The target is the acyl dehydratase of Halopseudomonas aestusnigri.

Target sequence: MQKLENRIYDELNIGDKASLAHQVQESDLLLFAAVSGDVNPVHLDEEFAAATPFKGRIAHGMFSGALISAAIACELPGPGSIYIGQELSFLRPVRLGDNITIELEVLEKLPKNRVKIATRVINQDGKQVVDGVATVMAPTEKVSIDRPQAPAVQLG

Starting minibinder sequence: SLHRIFELAWKTLKINGIDVPHVGRIVIIDSEEKDNIRTNVVRAKLGDYTIILIEREEKDPKTGRFRTISLEIKKVYDKDGNEIPFEAVR

All structures described here, and all gains, losses and neutral effects, are computational estimates rather than measurements.

The first mutant is H22Y. His22, in a binder loop, makes a backbone hydrogen bond with target Gln23 and touches Asn99. Due to H22Y, the predicted interaction is greatly reinforced. Tyr22 keeps those contacts, adds target Ala21 and His22, and forms a hydrogen bond to Thr101. The longer ring and its hydroxyl probably engage more of this surface. This mutant becomes the reference, the best design so far and the basis for further replacements.

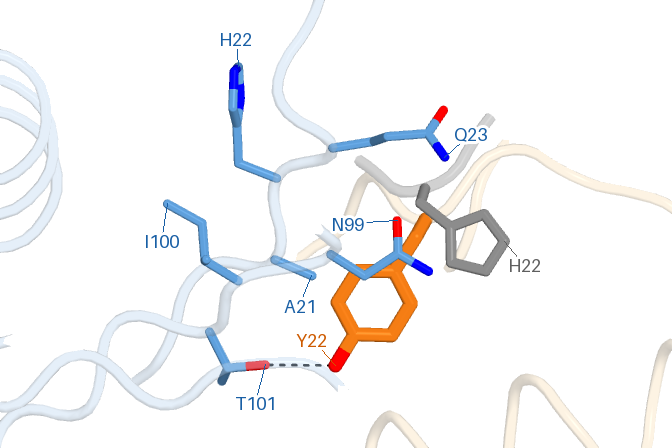
H22Y near target Ala21, His22, Gln23, Asn99 and Thr101, with the old side chain gray, the new one orange and target residues blue. The close-ups each come from a single predicted structure, whose polar contacts are dashed; the discussion ignores those that don't recur across predictions.

The next mutant is L2I+V23F+G24W. Binder Leu2, in the first helix, lies against target Lys17, Ala18, Ser19 and Glu103. Val23 grazes target Ala21 and Gln23, and Gly24 in the first strand shares a backbone hydrogen bond with Ala21. The combination is predicted to be highly unfavorable for binding. No reliable bound arrangement emerges. Tryptophan may crowd the strand pairing where glycine fitted, but the three effects cannot be separated.

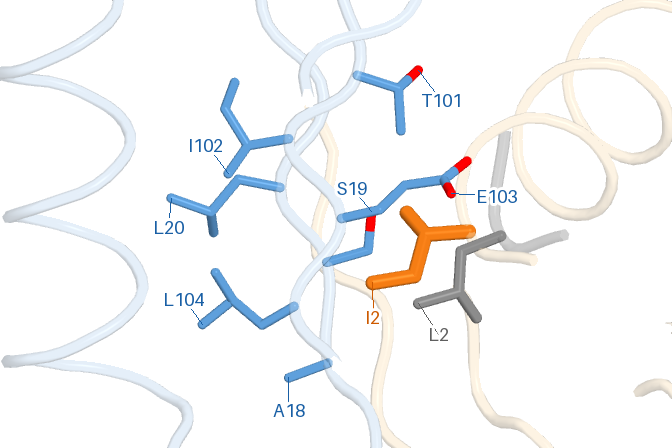
L2I, overlaid on the reference pose, near target Ala18, Ser19, Thr101 and Glu103.

I26L+V27I+I28V alters the binder's first strand. Ile26 touches target Ser19 and pairs with its backbone, Val27 has no lasting contact, and Ile28 rests against Lys17. After these replacements, the binder is predicted to hold the target more tightly than the reference does. Leu26 additionally reaches target Ala18, Ile27 meets Arg7 and Ala18, and Val28 makes backbone hydrogen bonds with Arg7 and Lys17. Binder Arg25 also gains a salt bridge to target Glu75. The strand appears better seated, though no single replacement can be credited. All three are carried forward.

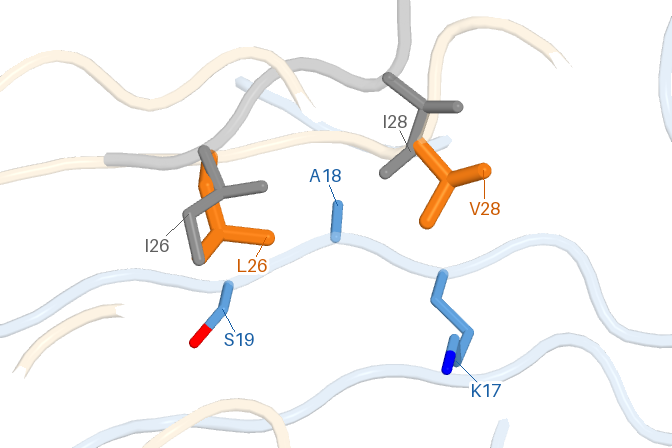
I26L and I28V beside target Lys17, Ala18 and Ser19.

Y22R+V23N changes the binder loop. Tyr22 contacts target Ala21 and Asn99 and hydrogen-bonds to Gln23 and Thr101, while Val23 only brushes the surface. For this mutant, predicted affinity rises relative to the reference. Arg22 leans on target Gln23, and Asn23 forms a hydrogen bond to that residue's backbone. A polar anchor may suit the loop, but with tyrosine's bonds gone, the contacts do not fully explain the gain. Both replacements enter the reference.

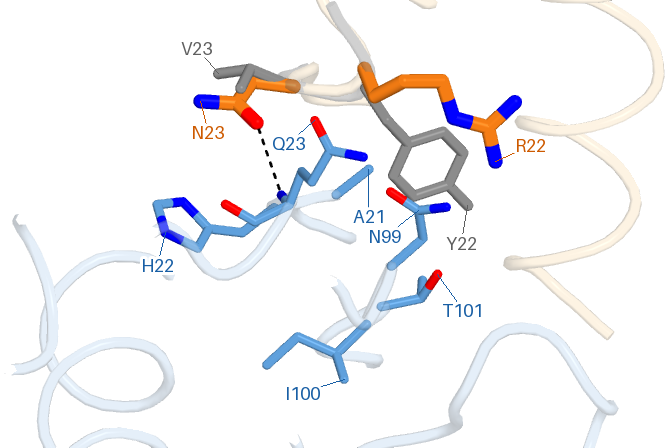
Y22R and V23N near target Ala21, Gln23, Asn99 and Thr101.

I27K replaces the binder isoleucine lying against target Arg7 and Ala18. According to the prediction, this mutant binds much worse than the reference. Lys27 keeps Ala18 and hydrogen-bonds to the backbone of target Glu75, but loses Arg7, and binder Leu26 slips off Ala18. A flexible, positive side chain is probably a poor substitute for a branched hydrocarbon so near an arginine.

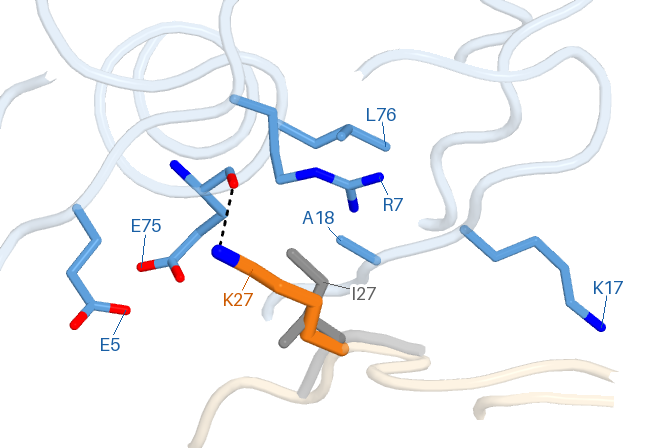
I27K among target Arg7, Ala18 and Glu75.

R25Q concerns the same strand. Binder Arg25 hydrogen-bonds to target Gln2, forms a salt bridge with Glu75 and touches the similarly charged Arg147. Given R25Q, the model would expect diminished binding. Of these partners, Gln25 retains only Glu75, as a simple contact. Losing the salt bridge and hydrogen bond apparently outweighs any relief of repulsion from Arg147.

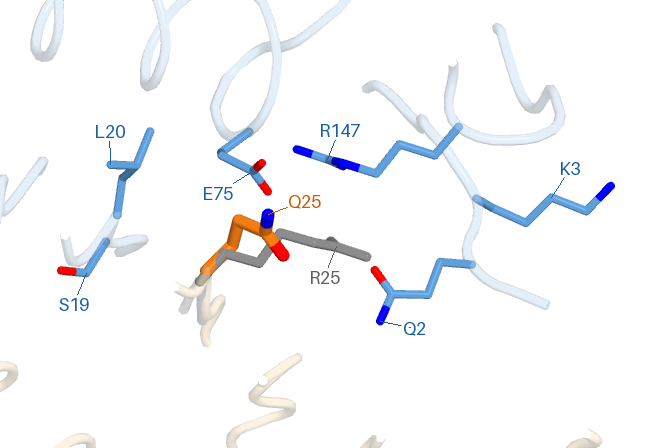
R25Q near target Gln2, Glu75 and Arg147.

F6H lies in the binder's helix, where Phe6 covers target Ser19, Leu20, Ala21 and Thr101. Due to F6H, the modelled interaction is undermined. His6 contacts only Ala21, and binder Leu26 loses its packing against target Ala18 and Ser19. The smaller, more polar ring probably covers this patch less well.

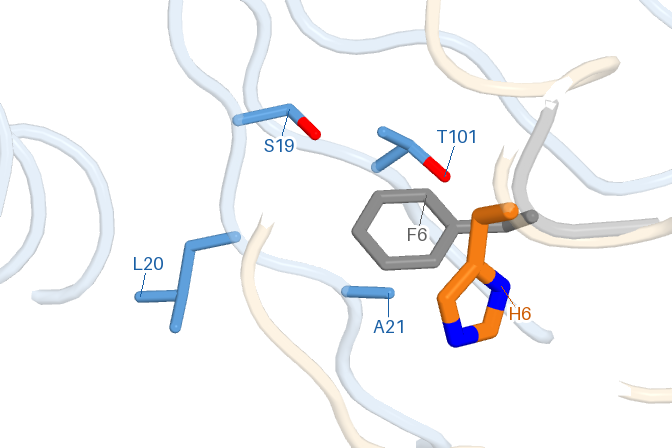
F6H facing target Ser19, Leu20, Ala21 and Thr101.

F6V+E55D replaces the same phenylalanine along with Glu55, which forms a salt bridge from the binder's third strand to target Lys17. The pair is predicted to be strongly unfavorable for binding. Val6 reaches only Ala21, and Asp55 has no persistent partner. Both side chains seem too short, aspartate despite its conserved charge, although their shares of the loss are unknown.

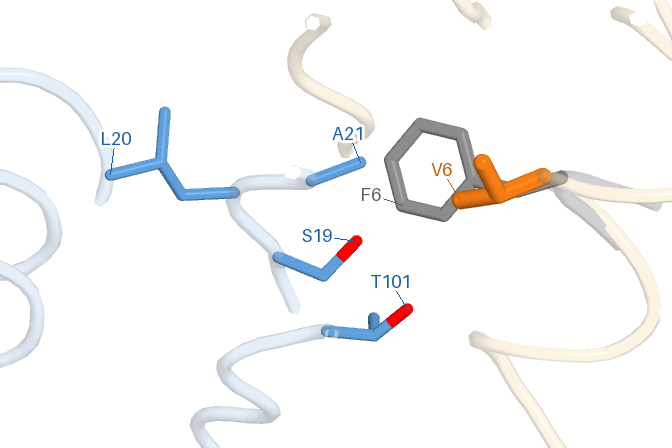
F6V opposite target Ser19, Leu20, Ala21 and Thr101.

In R22K+K45M+G47A, the binder residues replaced are Arg22, which rests on target Gln23, Lys45, which skims Gln2, and Gly47, whose backbone hydrogen-bonds to Gln2. After these replacements, the predicted hold on the target is far looser than that of the reference. Lys22 moves to target Asn99, Met45 lies against Gln2, and Ala47 keeps the hydrogen bond. In the helix, Leu2 loses target Lys17 and its bond to Glu103, and Phe6 loses Ser19. This suggests a shifted helix, but the contacts do not reveal which replacement is responsible.

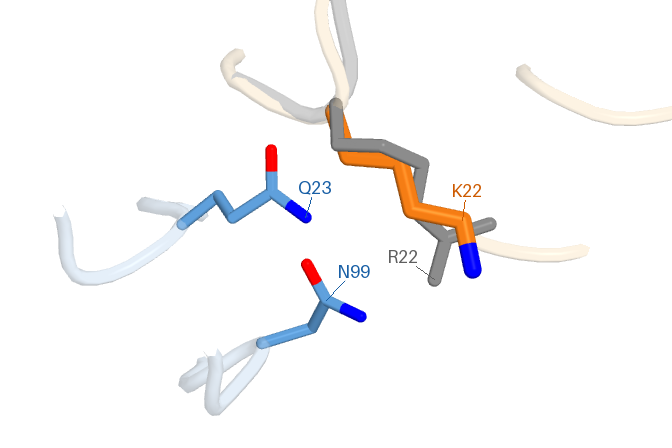
R22K near target Gln23 and Asn99.

R25V substitutes for the binder arginine that engages target Gln2, Glu75 and Arg147. For this mutant, computed affinity falls relative to the reference. Val25 touches target Leu20 and Glu75, but its side chain can make neither polar interaction. As with glutamine, the likely shortcoming is the absence of a long, positive side chain.

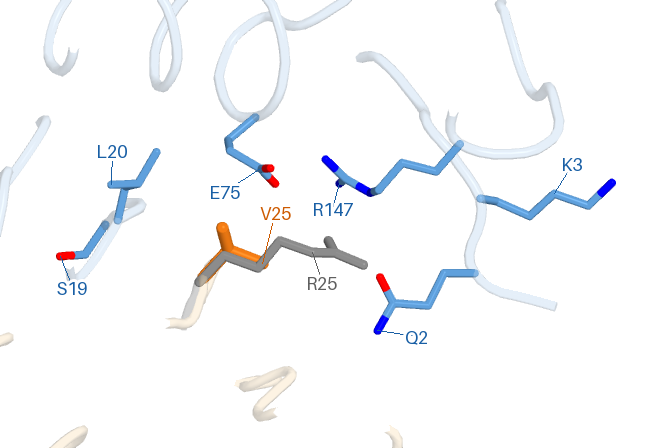
R25V near target Gln2, Leu20, Glu75 and Arg147.

R22Q+L26W changes binder Arg22, beside target Gln23, and Leu26, which contacts Ala18 and Ser19. According to the prediction, the mutant binds worse than the reference. Gln22 hydrogen-bonds to target Asn99, and Trp26 extends to Lys17 while preserving the strand pairing. However, binder Leu2 loses Ser19 and its bond to Glu103, and His3 loses Thr101. The bulky indole may displace the helix, though it is not tested alone.

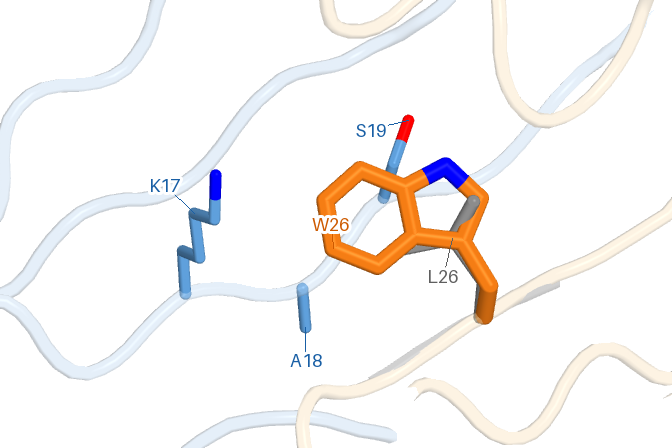
L26W beside target Lys17, Ala18 and Ser19.

R38K is in the binder's second strand, where Arg38 sits near the positive charge of target Lys17. Given R38K, the model would expect essentially unaltered binding. Lys38 just reaches target Gly15. The charge is conserved and neither residue makes a strong contact, which probably explains the tolerance. The reference keeps arginine.

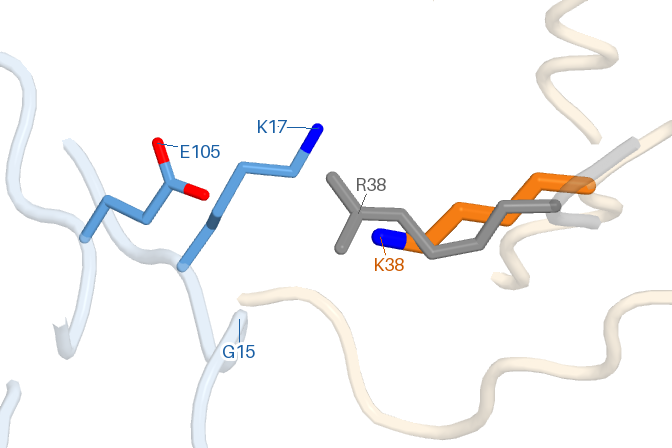
R38K near target Gly15, Lys17 and Glu105.

F6L returns to the binder ring covering target Ser19, Leu20, Ala21 and Thr101. Due to F6L, the predicted interaction is weakened. Leu6 makes only glancing contact with Ser19, Ala21 and Thr101. Together with the histidine result, this suggests that the site needs a broad nonpolar face, and that hydrophobicity alone is insufficient.

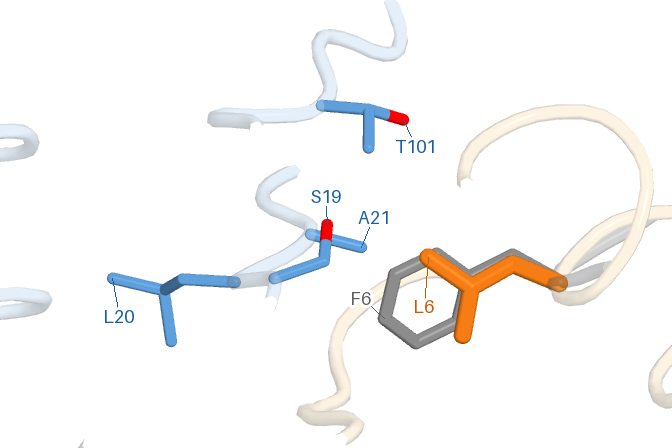
F6L facing target Ser19, Leu20, Ala21 and Thr101.

R43N replaces an arginine in the binder's second strand that forms a salt bridge with target Glu5. R43N is predicted to be about neutral for binding. Asn43 has no stable contact with the target, so the bridge seems to contribute little, perhaps because water competes for both charges. Arg43 stays in the reference.

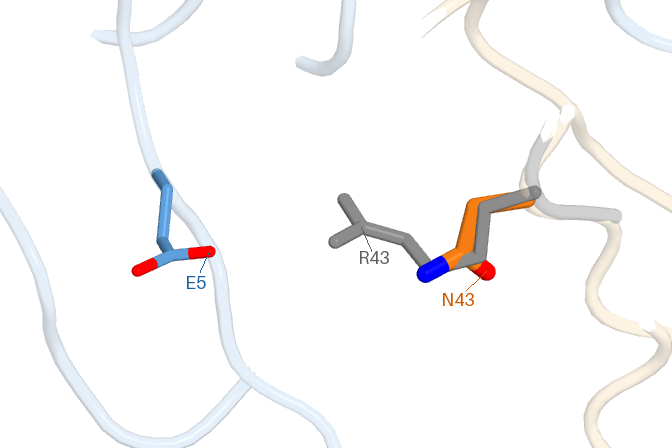
R43N near target Glu5.

F6Q+G24M replaces binder Phe6, over the target patch around Leu20, and Gly24, paired with the backbone of Ala21. After these replacements, the binder is expected to hold on far more loosely than the reference does. The complex can no longer be placed with confidence. Glutamine removes the nonpolar ring, and methionine may obstruct the pairing. Both mutants lacking Gly24 lose a dependable pose, but each carries other replacements.

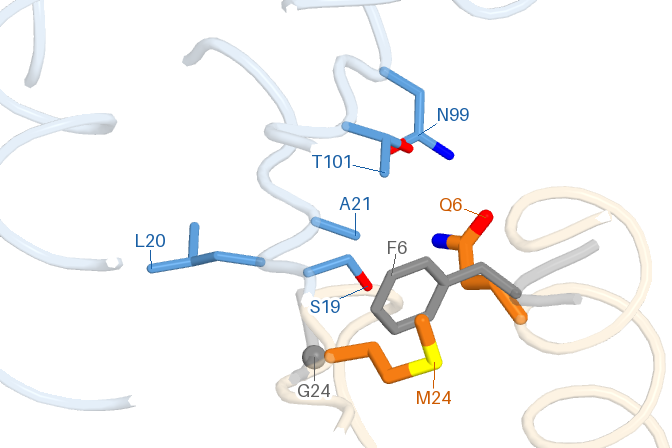
F6Q and G24M near target Ser19, Leu20, Ala21, Asn99 and Thr101.

The best design overall is the fourth mutant, which differs from the start by H22R+V23N+I26L+V27I+I28V. It is predicted to bind far better than the starting design, with a confidently modelled interface.

Final sequence: SLHRIFELAWKTLKINGIDVPRNGRLIVIDSEEKDNIRTNVVRAKLGDYTIILIEREEKDPKTGRFRTISLEIKKVYDKDGNEIPFEAVR

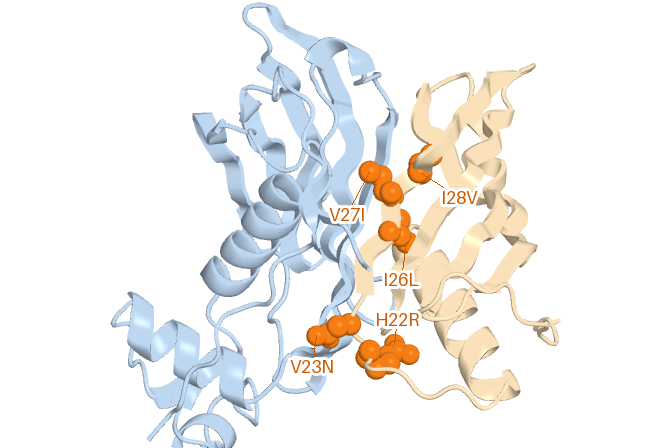
The final complex, with the target pale blue, the binder pale orange and side chains that differ from the start shown as orange spheres.

The predictions favor a binder strand that pairs with the target backbone at Lys17, Ser19 and Ala21. Along that strand, they favor glycine at position 24, arginine at 25 to reach target Gln2 and Glu75, and moderately sized aliphatic residues at 26 to 28. The adjoining helix fares best with Phe6 over target Ser19, Leu20, Ala21 and Thr101, and is also held by Leu2 and His3 near target Glu103. In the loop, tyrosine at 22 is preferred to histidine, and Arg22 paired with Asn23 does better still. Binder Glu55 and Glu57 complement target Lys17, whereas positions 38 and 43 tolerate the replacements tried. The predictions disfavor smaller or polar residues at 6, neutral residues at 25 and lysine at 27. On the weaker evidence of combined mutants, they also disfavor bulk at 24 or 26 and a shortened acid at 55.